Student: A leucine on a loop of the DUF2237 domain-containing protein from Acinetobacter sits at the heart of this site. How does the starting nanobody meet it?

Target sequence: MSFHPDPKINRLNVFGEPLASCCFDPITGYFRNGFCHTATTDLGQHTMCAQMTSEFLNFSQKVGNDLITPVPEVGFSGLQPGDFWCICVTRWVEAYQAGQAPPVKIHACHQAVLSYVPLNVLMDYAI

Starting nanobody: DVQLVESGGGLVQPGGSLRLSCAASGRISSNYIMGWFRQAPGKEREFVVAITWSGSTLDAVSLEGRFTISRDNAKNTVYLQINSLRPEDTAVYYCASQDDSAGATGGEGGGVDYWGQGTLVTVSS

The predicted pose of the binder on its target:
């Protein structure tokens, strides 16, 4: 199975620099290419490279975004604290509003995030 | 399979308000994010707002909070309240749903799994 990012969307991070990789092992990204790339029709905006915390994982499971339980049918092995993953901006904001937002690998966060989250807020979570 | 049917579009005056509805038929699970996109003539489709099953919302900062999404799970319906309408809000508004589970992937066309047919909002100047 092969997925390709939308060629109409830039590949810049929140600083206007080339988007850094998020993680290749486990391989992440909505397009499973290790980068938090997106498309114009990506409703969730899978643009934030976040480092998993126990708090975020447990919160996410409670609100219907289960990142812990493996889903073998689609090759998802579940995440543990410390893993990096390209998560939806919608889910990051959900966690932020609940005081449970995880830190982010900010150079691996796509510039599109800035349409939803101010840079100064992201900088507070940068690692 | 899921069908999404928008309604509530029409002609409105600047400064007015409008409420769009998106009724979903078929099964929608807690793993689905629901939301709205719009497409003005000659422009690309753009994100407006989204809502999770639990009711948390995301809207584009450029829309200045004028667009409010809500959902009624008993009616399997999502709403878009548009306030302080401006001529630049004229567009076809599309309801969308996306499986946001960790195993879901976007294809060549992006991540939305189901699209509505759209409803036209015209703001006369």
């Amino acid at each position: 199975m092969s997925f390709h990012p939308d060629p109409k969307i830039n590949r810049l991070n929140v600083f206007g620099e080339p988007l850094a990789s998020c993680c290749f092992d486990p391989i992440t990204g909505y397009f499973r290419n290790g980068f938090c790339h997106t498309a114009t029709t990506d409703l969730g905006q899978h643009t934030m490279c976040a480092q998993m915390t126990s708090e975020f994982l447990n919160f996410s499971q409670k609100v219907g975004n289960d990142l812990i339980t493996p889903v073998p049918e689609v090759g998802f092995s579940g995440l543990q604290p410390g893993d990096f993953w390209c998560i939806c901006v919608t889910r990051w904001v959900e966690a932020y509003q609940a005081g449970q937002a995880p830190p982010v690998k900010i150079h691996a966060c796509h510039q599109a995030v800035l349409s939803y989250v101010p840079l100064n807020v992201l900088m507070d979570y940068a690692i | 399979d899921v069908q999404l049917v928008e309604s509530g579009g029409g002609l409105v005056q600047p400064g007015g308000s409008l409420r769009l509805s998106c009724a979903a038929s078929g099964r929608i699970s807690s793993n689905y994010i629901m939301g709205w996109f719009r497409q003005a003539p000659g422009k690309e489709r753009e994100f407006v707002v989204a809502i999770t099953w639990s009711g948390s919302t995301l809207d584009a900062v450029s829309l200045e909070g004028r667009f409010t999404i809500s959902r009624d799970n008993a009616k399997n319906t999502v709403y878009l309240q548009i306030n302080s309408l401006r001529p630049e809000d004229t567009a076809v508004y599309y309801c969308a749903s996306q499986d946001d589970s960790a195993g879901a992937t976007g294809g060549e066309g992006g991540g939305v799994d189901y699209w509505g047919q759209g409803t036209l909002v015209t703001v006369s100047s």

Tutor: All structures and binding effects here are computed, not measured. Numbering runs sequentially along each chain, with no antibody scheme. That leucine, target L43, is surrounded by binder I33, F37, F47, A50 and Q98. CDR2 lies against target T90 and E94 on a helix, while CDR3 reaches target Y30 and R32 and forms a salt bridge from D100 to target R91.

Student: What do N31S in CDR1 and G103W in CDR3 do?

Tutor: Predicted affinity decreases. Binder N31 grazes target G64, and G103 grazes target R32, V74 and F76. The variant cannot be placed reliably. Tryptophan may crowd this patch or restrict the loop, but the two edits are not separated.

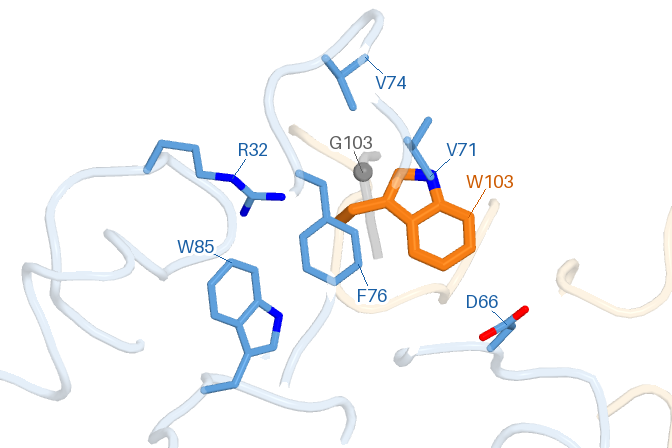
Binder G103W is shown with the old residue gray, the new one orange, and target residues including R32, V74 and F76 blue. These views use one predicted model apiece and draw its polar contacts as dashes; the text goes by what most predictions agree on, which may be fewer bonds.

Student: And D59E in CDR2 with G106S in CDR3?

Tutor: The pair is predicted to be neutral, so the parent sequence stays. Either acid at 59 only brushes target S115 and Y116. Position 106 trades a backbone hydrogen bond with target Y30 for packing against it.

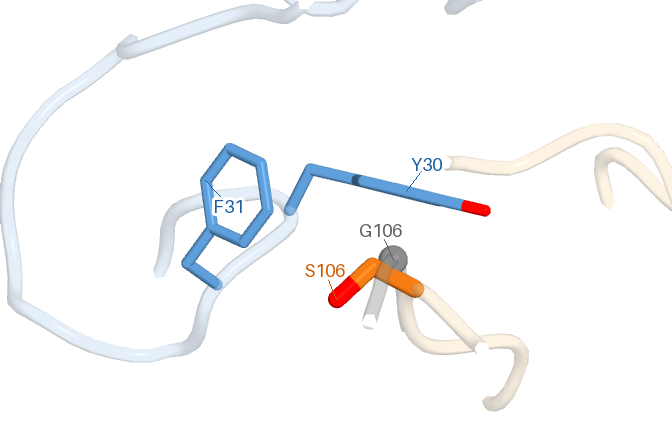
Binder G106S appears beside target Y30 and F31.

Student: What about Y32Q in CDR1?

Tutor: Predicted affinity is essentially unchanged. Neither side chain keeps a contact with the target, which probably explains why the ring is dispensable.

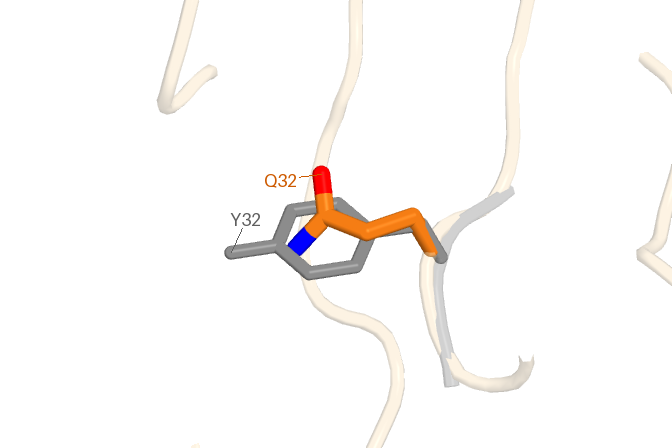
Binder Y32Q is shown with no target residue near enough to draw.

Student: How do L58D in CDR2 and D100W fare?

Tutor: This variant is a poorer predicted binder, and its placement is uncertain. Binder L58 normally rests on target V89, T90 and Y116, a largely nonpolar surface where burying a charge should be costly. Tryptophan at 100 cannot form the salt bridge to target R91. Either edit could be responsible.

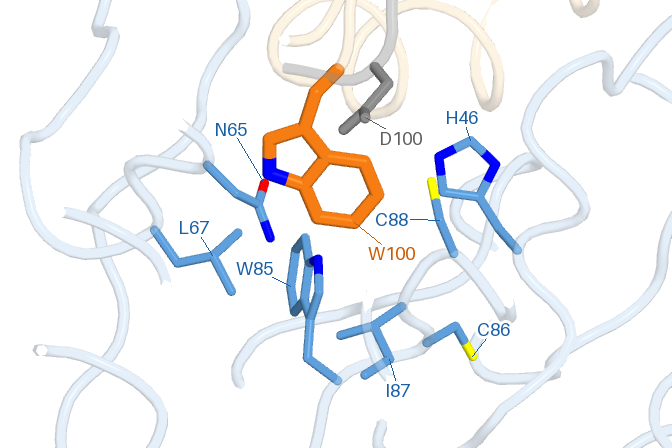
Binder D100W is drawn with target residues including H46, N65, L67 and W85.

Student: What happens with L58P, G106S and, also in CDR3, V112S?

Tutor: The predicted effect is about neutral, and the edits are not kept. Proline stays nonpolar and meets target V93 and Y116. Binder 106 and 111 lose their hydrogen bonds to target Y30, 112 releases target T41, and Q98 loses its bond to the backbone of target L43. The contacts do not explain why these losses cost so little.

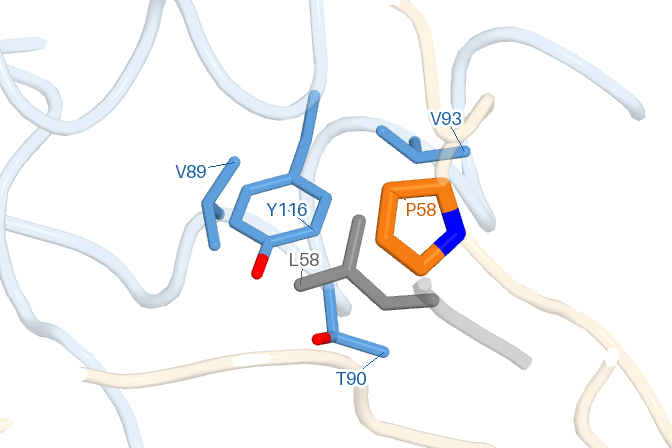
Binder L58P faces target V89, T90, V93 and Y116.

Student: And L58Q with G107M in CDR3?

Tutor: The model finds this variant less likely to bind and gives it no dependable position. Glutamine would bring a polar amide to leucine's patch on target V89, T90 and Y116. Methionine adds bulk where glycine just reaches target F31, so that edit may contribute too.

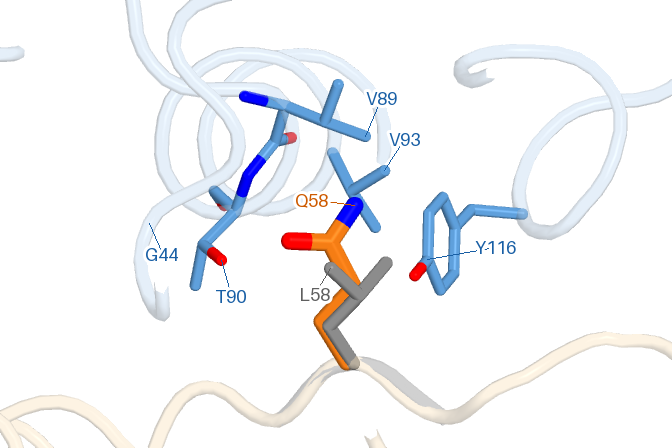
Binder L58Q is overlaid on the parent's pose near target V89, T90, V93 and Y116.

Student: What of I33V in CDR1 with D100E?

Tutor: Together they are predicted to be deleterious, with no reliable complex. Binder I33 contacts target L43 and T90, and D100 pairs with target R91. Both edits preserve chemistry but alter length, suggesting that reach matters at one or both positions.

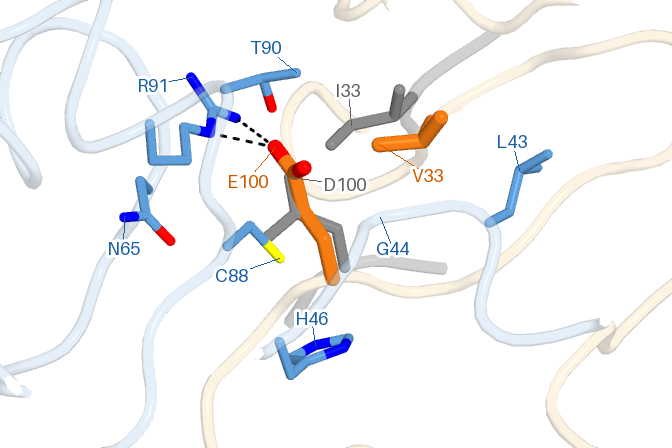
Binder D100E and I33V appear with target residues including L43, T90 and R91.

Student: How about S56V in CDR2 and D113G in CDR3?

Tutor: Predicted affinity increases, and this becomes the parent sequence. Valine keeps serine's contact with target E94 and adds target V93, a plausible hydrophobic gain, although binder V61 loses its backbone bond with target S115. Position 113 has no lasting contact either way, but an effect on charge or loop shape remains possible.

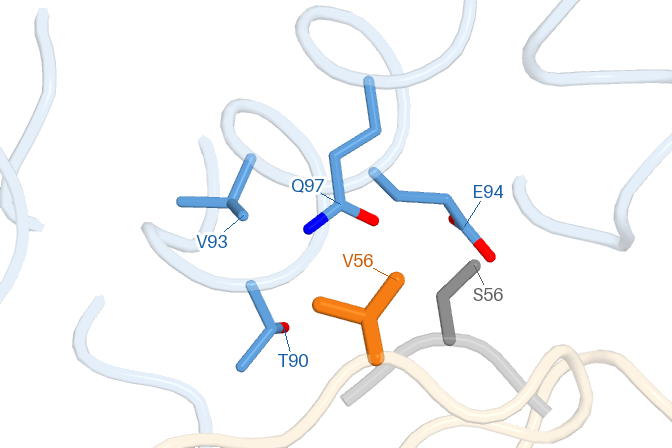
Binder S56V lies beside target T90, V93, E94 and Q97.

Student: What follows from W53R in CDR2 with G103A?

Tutor: The predicted effect is negative, and the variant's contacts cannot be read with confidence. Binder W53 has no stable target contact, though it might support its own loop. The G103 backbone bonds to target R32, perhaps in a conformation that suits glycine best.

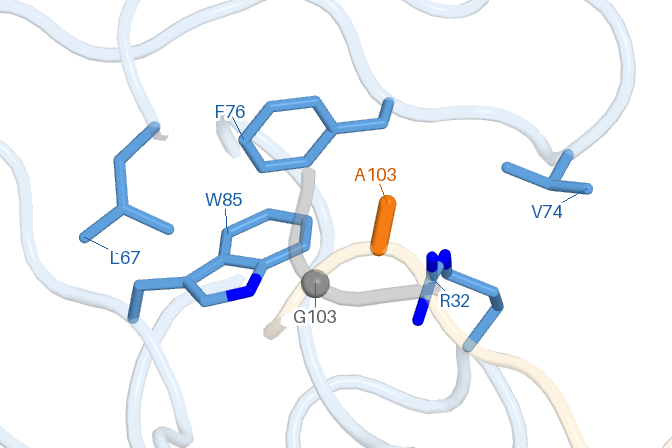
Binder G103A is shown near target residues including R32, V74 and F76.

Student: And V112S by itself?

Tutor: It is predicted to be neutral and is not carried forward. In the current parent, V112 already lacks a persistent target contact, and serine adds none.

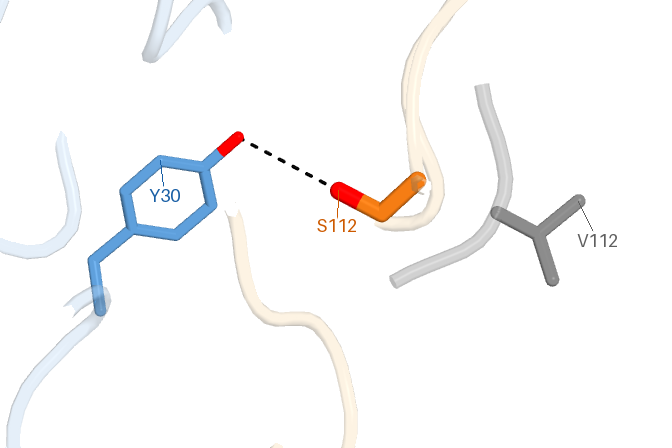
Binder V112S is drawn with target Y30.

Student: What do N31Q and, in CDR2, S54H do?

Tutor: They make a poorer predicted binder. Position 31 skims target G64 and R91 before and after. Histidine retains serine's hydrogen bond to target E94 and adds packing with target V63, so the contacts leave the decline unexplained.

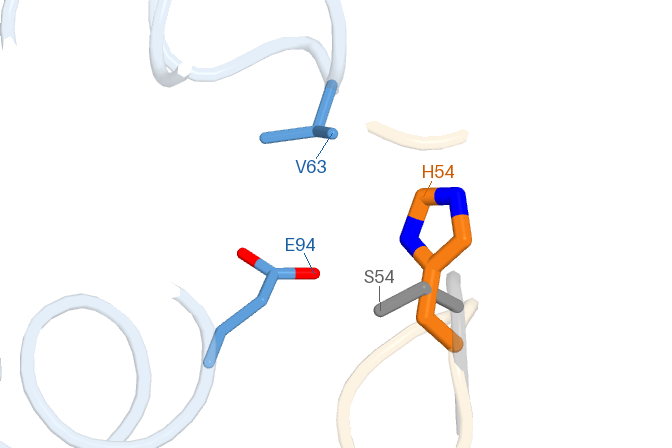
Binder S54H appears with target V63 and E94.

Student: What about S30R in CDR1, with S97A and G107K in CDR3?

Tutor: The predicted effect is positive, and all three enter the parent sequence. Where serine only grazes the target, R30 hydrogen-bonds to the backbone of target K62 and lies against G64. Binder K107 gains packing with target R32, presumably through its hydrocarbon stem, since both are positive. Position 97 loses a faint contact with target L43. The longer side chains may help by extending the interface, but no edit is isolated.

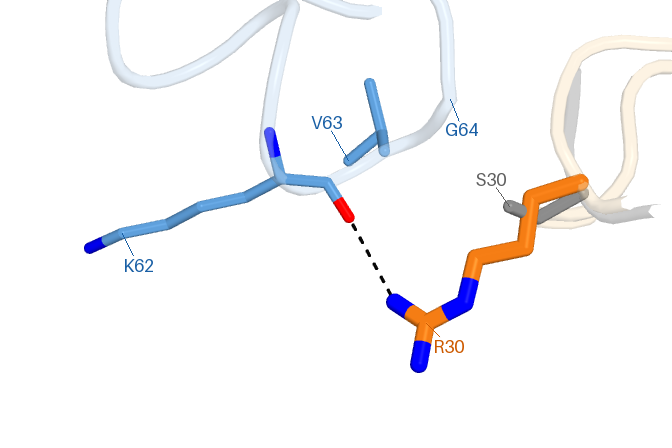
Binder S30R sits beside target K62, V63 and G64.

Student: What if R30S and V56S restore those serines?

Tutor: Predicted affinity decreases. Binder 30 loses its bond to target K62, and 56 exchanges packing on target V93 and E94 for a hydrogen bond to E94. That new bond apparently cannot cover the combined losses.

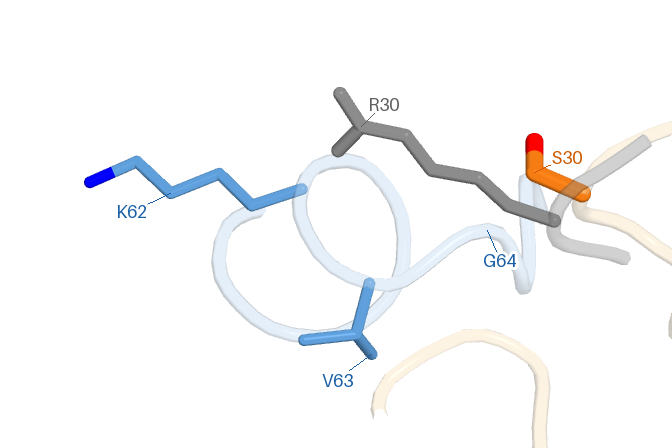
Binder R30S is shown against target K62, V63 and G64.

Student: How do I33Y, A50I and V56Y fare together?

Tutor: This is a far poorer predicted binder, with no trustworthy placement. Binder I33 and CDR2's A50 both sit against target L43, while V56 meets target V93 and E94. Enlarging all three probably overfills the interface, though the damage cannot be assigned to one.

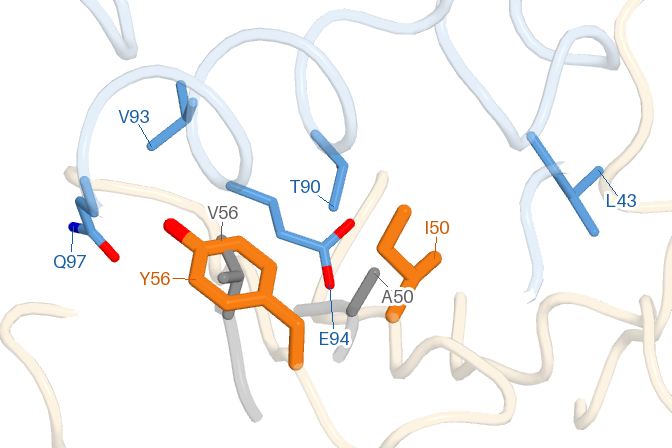
Binder V56Y and A50I appear with target residues including L43, V93 and E94.

Student: And M34S in CDR1 with T52N in CDR2?

Tutor: The pair is predicted to be beneficial and is kept. The edited positions keep their partners: 34 brushes target L43, and 52 rests on target T90. Elsewhere, binder S54 gains packing with target E94 and L58 with target Q45, while I33 loses target T90. A small resettling of the loops may account for the gain.

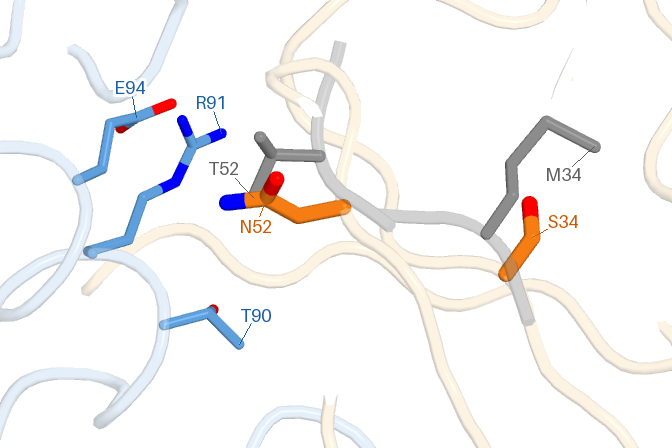
Binder T52N and M34S are drawn with target T90, R91 and E94.

Student: What does A97K do alone?

Tutor: By the model, the variant is more likely to bind, and it becomes the parent sequence. Alanine has no regular contact, and lysine only just reaches target L43. However, binder D100 gains packing with target R91 and S101 with target N65, while A104 loses a backbone bond to target R32. The benefit may be indirect, through the shape of CDR3.

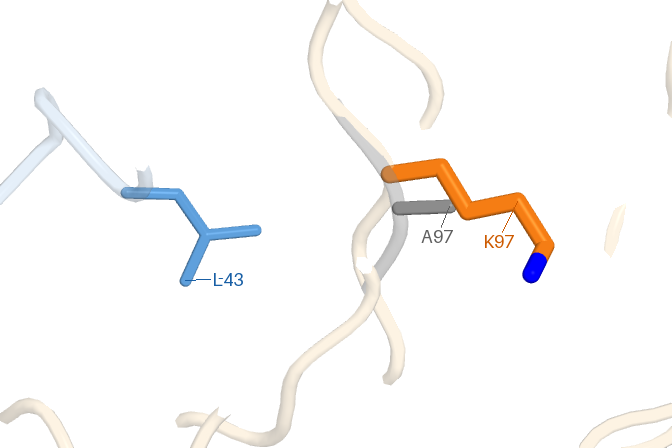
Binder A97K appears near target L43.

Student: And G103A on its own?

Tutor: It is predicted to be deleterious. Glycine merely grazes target V74, whereas alanine makes a backbone bond to target R32 and meets F76. Binder S101 and A102 also gain backbone bonds to target H46 and N65, and A102 reaches target L67. These additions do not explain the decline. Every variant replacing G103 fares worse, so the loop may need glycine's conformational freedom.

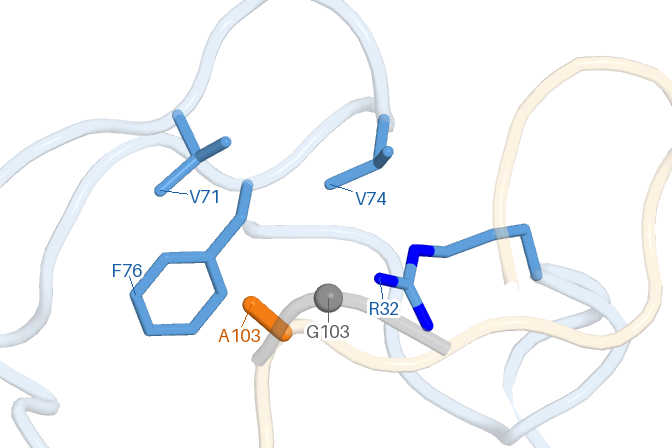
Binder G103A is shown among target R32, V71, V74 and F76.

Student: What about R30S with K107G?

Tutor: Predicted affinity decreases sharply. Binder 30 keeps its backbone bond to target R91 but loses the bond to target K62, and 107 no longer touches target R32. New contacts from binder A102 to target L67 and from G103 to target R32 evidently do not compensate. One or both long side chains seem to matter considerably.

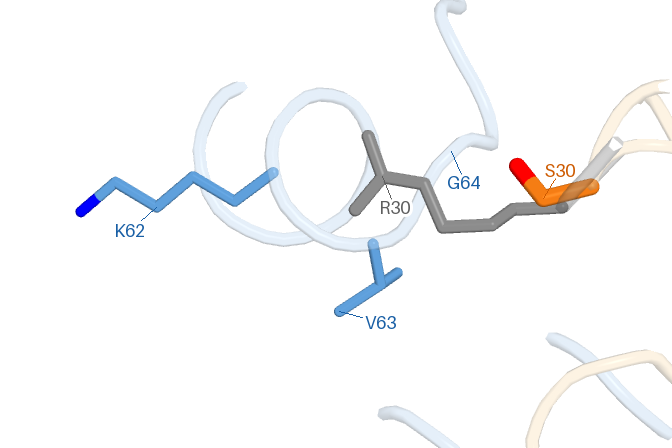
Binder R30S is drawn alongside target K62, V63 and G64.

Student: Which design comes out best overall?

Tutor: The one carrying S30R, M34S, T52N, S56V, S97K, G107K and D113G. It is a far better predicted binder than the start, with a confidently modelled interface.

Final sequence: DVQLVESGGGLVQPGGSLRLSCAASGRISRNYISGWFRQAPGKEREFVVAINWSGVTLDAVSLEGRFTISRDNAKNTVYLQINSLRPEDTAVYYCAKQDDSAGATGKEGGGVGYWGQGTLVTVSS

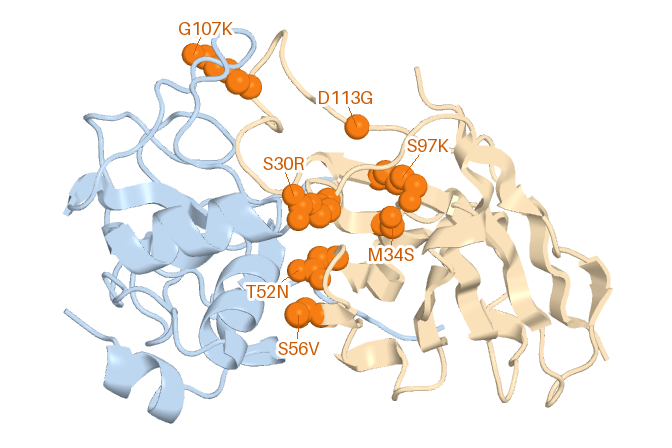
The whole final complex shows the target in pale blue, the binder in pale orange, and side chains differing from the start as orange spheres.

Student: So what does this target want from a binder?

Tutor: The predictions favor a nonpolar pocket for target L43, formed by binder I33, F37 and F47, with Q98 hydrogen-bonding to the nearby target backbone. Along the target helix, they favor modest hydrophobic residues at binder 56 and 58, a small polar S54 for target E94, and D100 paired with target R91. At the edges, long side chains appear useful, with R30 reaching the backbone of target K62 and K107 lying against target R32. Most of this rests on contacts and combined edits, whereas single edits directly support lysine at 97 and glycine at 103.

The predictions argue against enlarging 33, 50 and 56 together, or replacing G103 even when that adds contacts. With less certainty, they also discourage polar residues at 58 and substitutes for D100.